Researcher: The target is an SRCR domain-containing protein from the sea cucumber Holothuria leucospilota, possibly just one domain of it. The site is a patch formed by strands and their neighbouring loops.

The target sequence: MSHVLTLSIISVISVDSGSVIQDVRLVNGTSQSSGRIEVLHKGEWGTVCEDGWNLTDSNVVCRQLGYPTALETYRHAFFGEGSGFIWSNELQCIGNESFLSECKQDESRDPVCNHQQDVGVRCGSKRINVC

The starting design, a minibinder of 69 residues: QPPTTPEERLAALQRELVRQKEGLERQYAMMLEMIARGPSEETAEFYIAVVARNARNYEELIARVRAAQ

A model of the two together, with the target as the first chain:
Amino acid sequence: MSHVLTLSIISVISVDSGSVIQDVRLVNGTSQSSGRIEVLHKGEWGTVCEDGWNLTDSNVVCRQLGYPTALETYRHAFFGEGSGFIWSNELQCIGNESFLSECKQDESRDPVCNHQQDVGVRCGSKRINVC
Amino acid sequence: QPPTTPEERLAALQRELVRQKEGLERQYAMMLEMIARGPSEETAEFYIAVVARNARNYEELIARVRAAQ
């Protein structure tokens, strides 16, 4: 009971910026381990802009989905154009995060993106071998 | 608003056809760039599988547009 009332919901809500990524999914891939990256924000699914997105961010996506790492990041809507909002804030993932929501965000950038810039990923089931 | 008239459904399919055609053009260009890099067999097979699936989807969409005209 107190945890619901402590919701501190009012306090917690008042400190939340509204920039929280709540969940992630892969759409229109050849398997569950590949596809367009979509993120849940404010209860709505949207896509992610390629501007500022790198393989380290993709690694965190793959890890959050239960895969060890990302094998490749795909630009130019390789897995098709999505719809809805486009997440364009630059993530500054370090690479050891378990959830995309744990990465710092650089909200000072607001590039203009369109769905031809939607990003995708191919996740691996094994670590990439060291050559 | 979902399309409810035959005319609205056709227009929606035509917009989707344009989107898929442009997507295939981008994917083909990306595949040519990947081939130029000398990819592993696994990576090449992945690109080919994605492009092939999307090409089939595009052909099916063409058929649906023609049927709706």
């Amino acid at each position: 009971m107190s945890h619901v009332l402590t919701l501190s919901i009012i306090s917690v809500i008042s400190v939340d910026s509204g920039s929280v990524i709540q969940d992630v999914r892969l759409v229109n891939g050849t398997s569950q381990s590949s596809g367009r990256i979509e993120v849940l924000h404010k209860g709505e699914w949207g896509t992610v802009c390629e501007d500022g997105w790198n393989l380290t961010d993709s690694n965190v996506v793959c890890r959050q989905l239960g895969y060890p790492t990302a094998l490749e990041t795909y630009r130019h809507a390789f897995f098709g154009e999505g719809s809805g909002f486009i997440w364009s804030n630059e993530l500054q993932c370090i690479g050891n995060e378990s959830f995309l929501s744990e990465c710092k965000q650089d909200e000072s950038r607001d590039p203009v993106c369109n769905h031809q810039q939607d990003v995708g990923v191919r996740c691996g089931s094994k670590r990439i071998n060291v050559c | 608003q979902p399309p409810t008239t035959p005319e609205e459904r056709l227009a929606a399919l035509q917009r989707e056809l344009v989107r898929q055609k442009e997507g295939l053009e981008r994917q083909y260009a990306m595949m040519l760039e990947m081939i130029a890099r000398g990819p592993s067999e696994e990576t090449a097979e992945f690109y080919i599988a994605v492009v092939a699936r999307n090409a089939r989807n595009y052909e099916e969409l063409i058929a649906r547009v023609r049927a709706a005209q």

Modeller: Every structure and outcome here is computed from a predicted interface, not measured. Each variant is compared with the parent sequence, meaning the best design so far. Substitutions are always in the binder, which starts without a reliable placement on the target.

Researcher: How do Arg19 to Met and Glu42 to Ala affect the favourability of binding?

Modeller: It is predicted to go down. The first helix loses a positive charge at 19 and the second a negative charge at 42. Neither parent nor variant docks convincingly, so contacts cannot explain the drop.

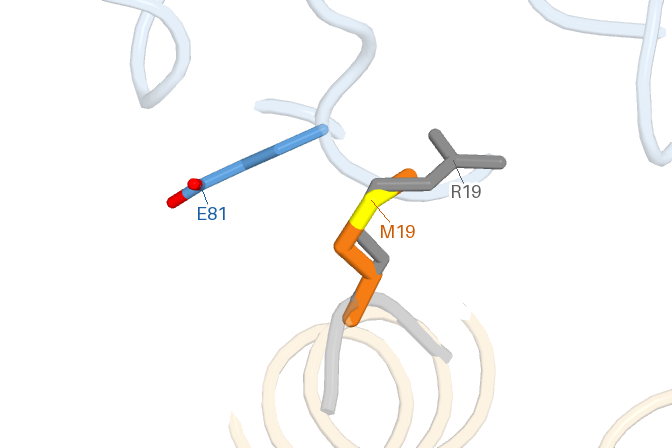
Arg19 to Met near target Glu81, with the old binder laid onto the new pose; close-ups show the old side chain gray, the new one orange and target residues blue. Dashes in these pictures mark polar contacts in a single prediction; some don't hold up in repeat predictions, and the text doesn't count them.

Researcher: Does a variant with Arg19 to Asn and Met30 to Asn bind more poorly than the parent sequence, as my colleague thinks?

Modeller: Yes, according to the prediction. Two long side chains on the first helix become short amides, and the placement stays uncertain. Asparagine generally suits helices poorly, which may contribute.

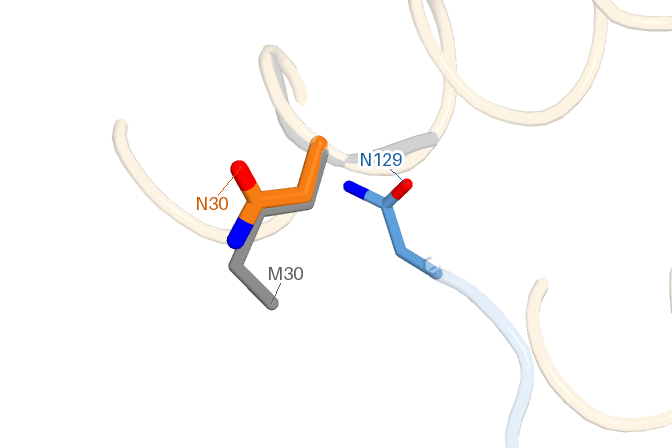
Met30 to Asn near target Asn129, with the old binder overlaid on the new pose.

Researcher: How does Val50 to Phe with Asn54 to Val fare?

Modeller: It is predicted to fare worse. Both substitutions add hydrophobic surface to the second helix, about a turn apart, but no dependable binding mode emerges.

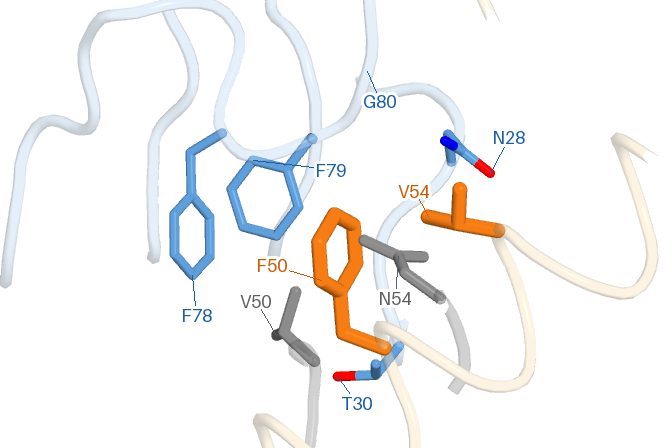
Val50 to Phe and Asn54 to Val, with target Asn28, Thr30, Phe78, Phe79 and Gly80.

Researcher: Up, down or flat: binding after Glu42 to Tyr and Phe46 to Tyr?

Modeller: Down, as modelled. The second helix gains an aromatic ring at 42 and a hydroxyl at 46. Tyrosine can both pack and hydrogen bond, yet no partners can be assigned with confidence.

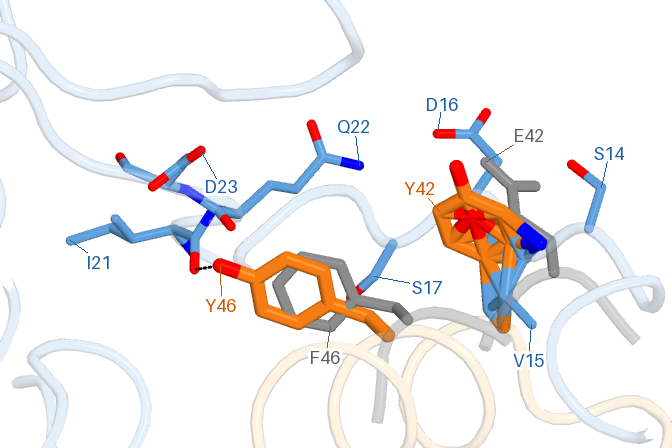
Phe46 to Tyr and Glu42 to Tyr near target Ser14 through Ser17 and Ile21 through Asp23, with the old binder overlaid on the new pose.

Researcher: Do Arg26 to Phe and Glu42 to Trp improve binding?

Modeller: No, they make predicted binding worse. Each helix trades a charge for a large ring. Such rings usually help when buried against a matching surface, and the model identifies none reliably.

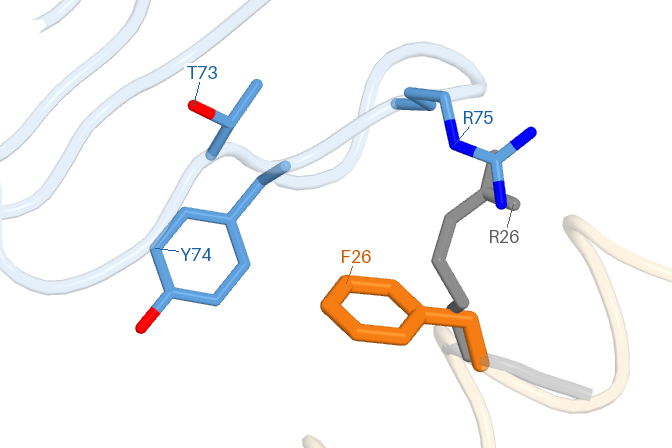
Arg26 to Phe near target Thr73, Tyr74 and Arg75, with the old binder overlaid on the new pose.

Researcher: What happens to the favourability of binding with Glu22 to Met and Phe46 to Ile?

Modeller: The computed favourability falls. An acid on the first helix turns nonpolar, and a ring on the second becomes a smaller, branched side chain. The docking is too uncertain to say why that hurts.

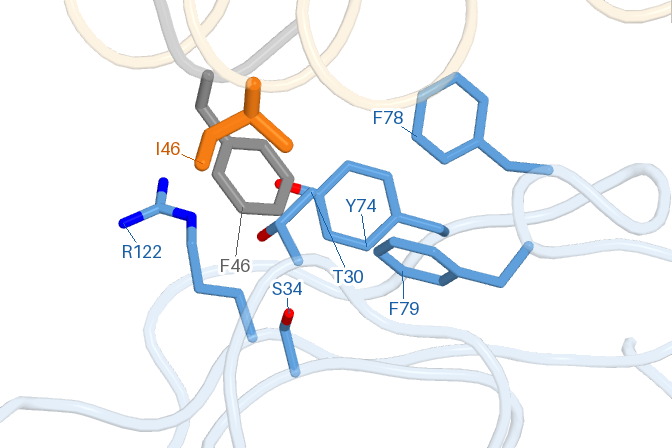
Phe46 to Ile, with target Thr30, Ser34, Tyr74, Phe78, Phe79 and Arg122.

Researcher: Is it true, as my colleague supposes, that Met30 to Tyr with Phe46 to Gln weakens binding?

Modeller: Yes, weaker binding is predicted. The first helix gains a ring while the second exchanges one for a polar amide, and the binder's position remains unresolved.

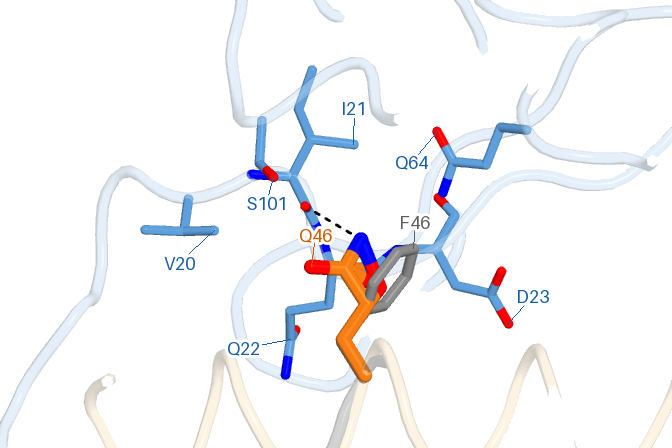
Phe46 to Gln near target Val20 through Asp23, Gln64 and Ser101, with the old binder overlaid on the new pose.

Researcher: How does Phe46 to Met with Asn54 to Gln compare with the parent sequence?

Modeller: It fares worse in the model. These second-helix substitutions keep 46 nonpolar and 54 an amide, but make both more flexible. There are no trustworthy contacts to interpret.

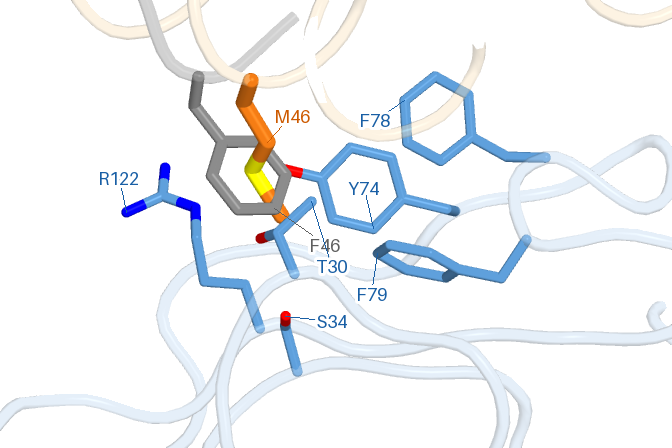
Phe46 to Met, with target Thr30, Ser34, Tyr74, Phe78, Phe79 and Arg122.

Researcher: Met30 to Leu and Val50 to Lys: up, down or flat?

Modeller: Predicted binding is down. The first-helix change is conservative, while the second helix gains a charge at a hydrophobic position. With both made together and no settled pose, neither can be singled out.

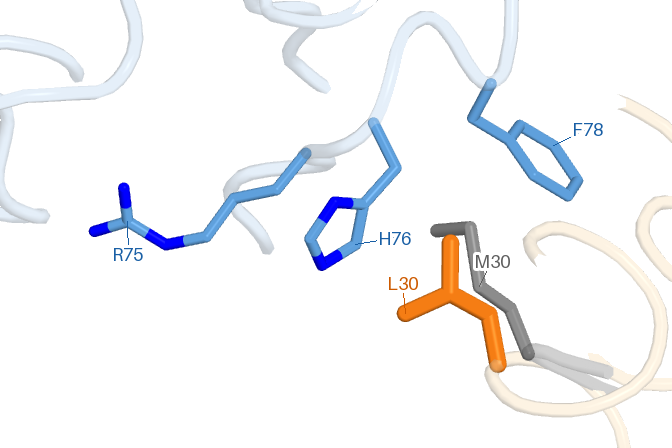
Met30 to Leu, with target Arg75, His76 and Phe78.

Researcher: Does binding improve with Arg19 to Asn and Phe46 to Ser?

Modeller: No, it is expected to worsen. Each helix swaps a large side chain for a small polar one, leaving less surface for packing, though the doubtful placement leaves the cause open.

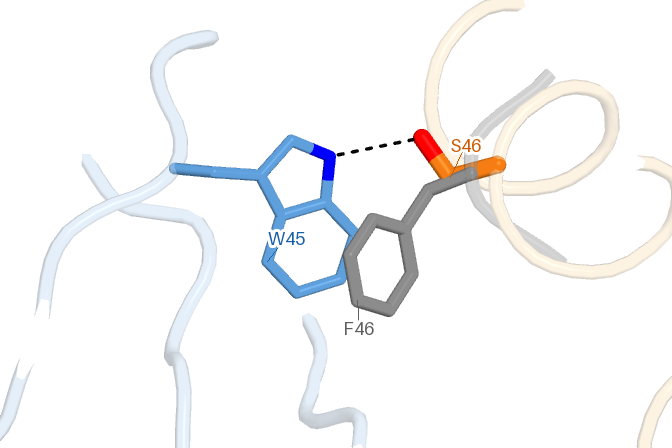
Phe46 to Ser near target Trp45, with the old binder overlaid on the new pose.

Researcher: How is the favourability of binding affected by Arg26 to Glu and Thr43 to Ala?

Modeller: It declines in the prediction. A charge is reversed on the first helix and a hydroxyl removed from the second, again without a credible complex to explain the result.

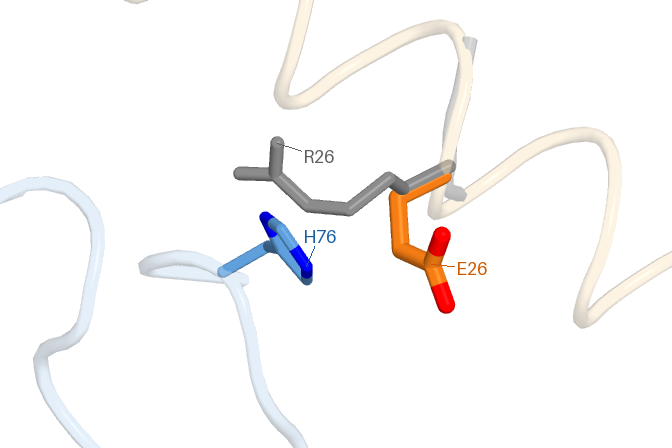
Arg26 to Glu near target His76, with the old binder overlaid on the new pose.

Researcher: Does Phe46 to Asn with Asn54 to Phe bind more poorly, as my colleague suspects?

Modeller: Yes, by the computed comparison. The swap moves the ring about two turns along the second helix, and docking stays ambiguous. The starting design is still the parent sequence.

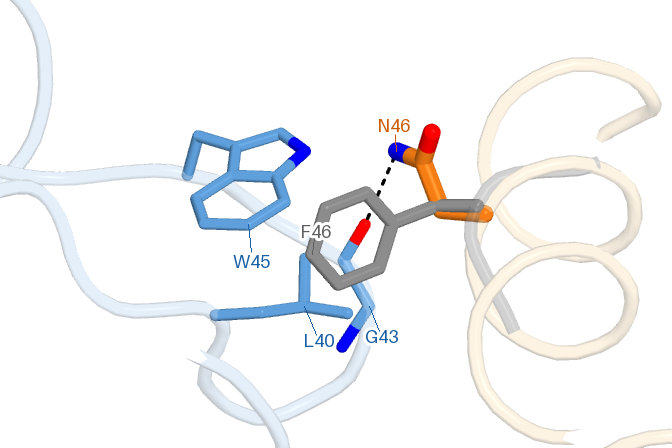
Phe46 to Asn near target Leu40, Gly43 and Trp45, with the old binder overlaid on the new pose.

Researcher: How does Met34 to Leu with Asn57 to Gln fare?

Modeller: It is predicted to fare far better, and becomes the parent sequence. The previously unplaced binder now has a well-defined pose. Leu34, on the first helix, rests against target Tyr74 and Phe78, while Gln57, on the second, hydrogen bonds to target Asn28.

Leucine is less flexible than methionine and may fit those rings more neatly, and glutamine's extra carbon may bring its amide within reach. The substitutions arrive together, so neither gets sole credit.

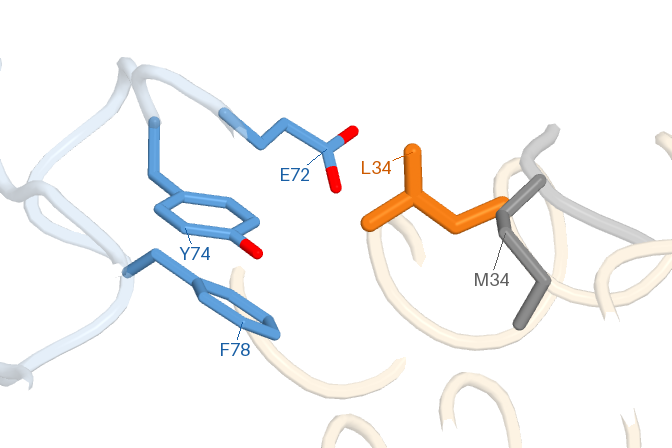
Met34 to Leu, with target Glu72, Tyr74 and Phe78.

Researcher: Up, down or flat: binding after Gln27 to Asn and Arg53 to Leu?

Modeller: Down in the prediction, so neither is kept. On the first helix, Gln27 hydrogen bonds to the backbone of target Ala77 and lies against Phe78. The shorter Asn27 keeps that packing but bonds to the Phe78 backbone instead. On the second helix, Arg53 packs against target Asn28 and hydrogen bonds to it and to the Gly29 backbone. Leu53 only packs against target Thr30.

Elsewhere, binder Arg26 loses its salt bridge to target Glu81 and its packing against Gln116, gaining a hydrogen bond to the Ala77 backbone. Binder Met30 leaves target His76, and binder Glu42 gains a salt bridge to target Arg122. The new contacts apparently do not make up for the lost ones.

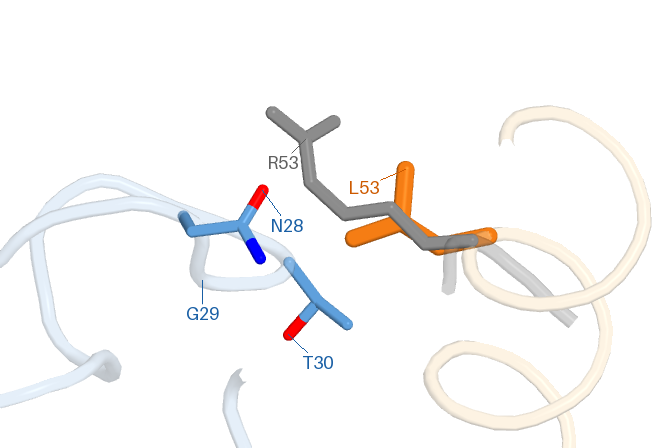
Arg53 to Leu, with target Asn28, Gly29 and Thr30.

Researcher: Do Gln14 to Glu and Leu32 to Lys improve binding?

Modeller: No, predicted binding is far worse, and the parent sequence stays. Neither original residue, both on the first helix, touches the target consistently, yet the variant loses its defined pose. Contacts do not explain this. The new charges might disturb the binder's own fold.

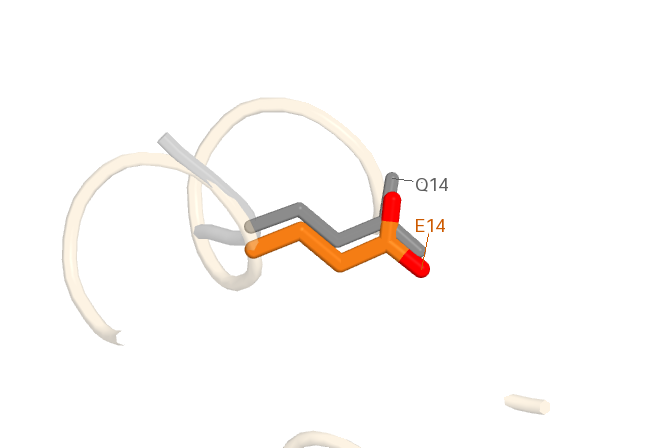
Gln14 to Glu, with no target residue near enough to draw.

Researcher: What do Glu42 to Gln and Phe46 to Tyr do to the favourability of binding?

Modeller: It is predicted to fall sharply, and both are dropped. In the parent's second helix, Glu42 only grazes target Arg122, whereas Phe46 nestles among target Ser34, Tyr74, Phe79 and Arg122. The variant cannot be placed reliably. An added hydroxyl may be hard to accommodate there, but losing the negative charge near Arg122 could also matter.

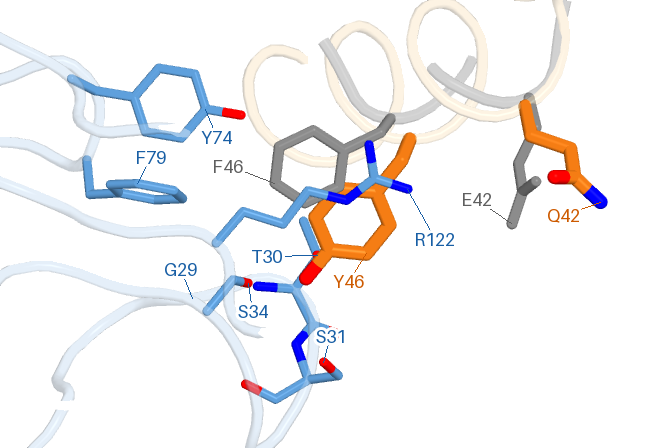
Phe46 to Tyr and Glu42 to Gln near target Gly29 through Ser31, Ser34, Tyr74, Phe79 and Arg122, with the variant overlaid on the earlier design's pose.

Researcher: Does Tyr47 to His with Arg53 to Asn bind more poorly, as my colleague thinks?

Modeller: No, it is predicted to bind more strongly, and becomes the parent sequence. Both positions are on the second helix. Tyr47 hydrogen bonds to target Glu72 and packs against Glu72, Tyr74 and Phe78. His47 gives up Glu72, stays against both rings and hydrogen bonds to Tyr74. Asn53 keeps the hydrogen bond to target Asn28, losing arginine's packing there and its bond to the Gly29 backbone.

The smaller polar side chains may fit more comfortably, and asparagine preserves a bond that leucine at 53 cannot make. Still, contacts alone do not show why this is better, or which substitution is responsible.

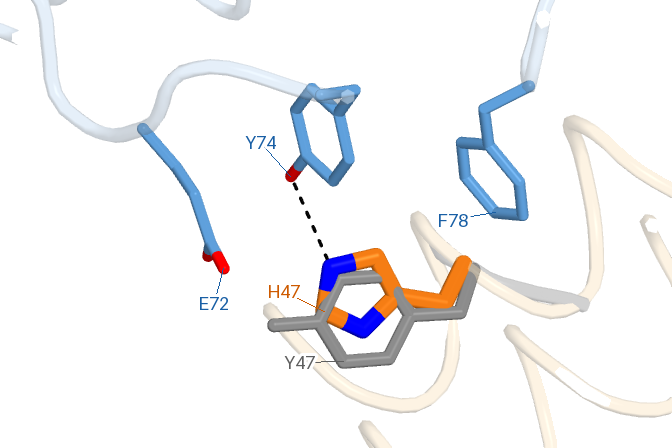
Tyr47 to His, with target Glu72, Tyr74 and Phe78.

Researcher: How does Arg26 to Trp with Arg37 to Ala fare?

Modeller: Far worse in the prediction, so the parent sequence stands. On the first helix, Arg26 forms a salt bridge with target Glu81 and leans on Gln116, while Arg37 pairs with target Glu72. Neither replacement can form a salt bridge, and the pose becomes uncertain. That suggests one or both charge pairs help orient the binder.

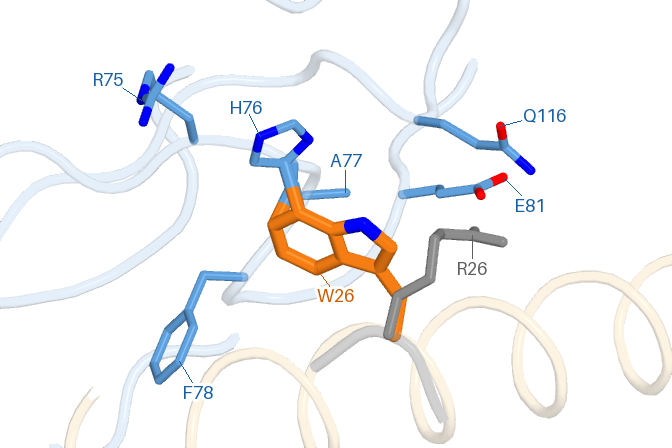
Arg26 to Trp, with target Arg75 through Phe78, Glu81 and Gln116.

Researcher: Arg19 to Asn and Phe46 to Ile: up, down or flat?

Modeller: Steeply down, as modelled, and neither is kept. Arg19, on the first helix, only brushes target Glu81, while Phe46, on the second, still sits among target Ser34, Tyr74, Phe79 and Arg122. The variant has no dependable placement. Isoleucine may fill that space less well than a flat ring, though asparagine could also weaken the first helix.

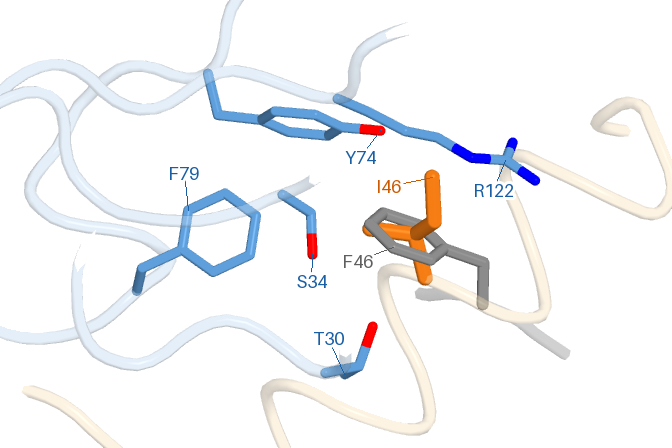
Phe46 to Ile near target Thr30, Ser34, Tyr74, Phe79 and Arg122, with the variant overlaid on the earlier design's pose.

Researcher: Which design is best overall?

Modeller: The one carrying Met34 to Leu, Tyr47 to His, Arg53 to Asn and Asn57 to Gln. It is predicted to bind far better than the start, with a confidently modelled interface.

Its sequence: QPPTTPEERLAALQRELVRQKEGLERQYAMMLELIARGPSEETAEFHIAVVANNARQYEELIARVRAAQ

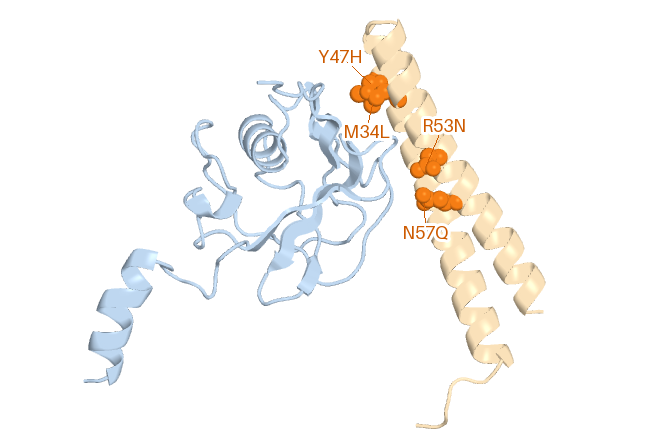
The whole final complex, with the target pale blue, the binder pale orange and side chains that differ from the start as orange spheres.

Researcher: What does this target want from a binder?

Modeller: The predictions favour two helices covering the target's aromatic patch of Tyr74, Phe78 and Phe79. The binder does this with nonpolar Met30, Leu34, Phe46, Val50 and Val51, plus His47, a small ring that both packs and hydrogen bonds.

Around that core, they favour positive charges at binder 26 and 37, facing target Glu81 and Glu72. Amides suit binder 53 and 57, which reach target Asn28, and binder 27 and 54, which meet the backbone of target Ala77 and Phe78. Binder Thr43 adds a hydrogen bond to target Arg122.

What to avoid is less certain, because the substitutions come in pairs. Every variant replacing Phe46 is predicted to be worse, even with tyrosine. The predictions also disfavour removing both salt-bridging arginines, shortening 27 while making 53 nonpolar, and adding charges at 14 and 32 together, although those positions make no steady contact with the target.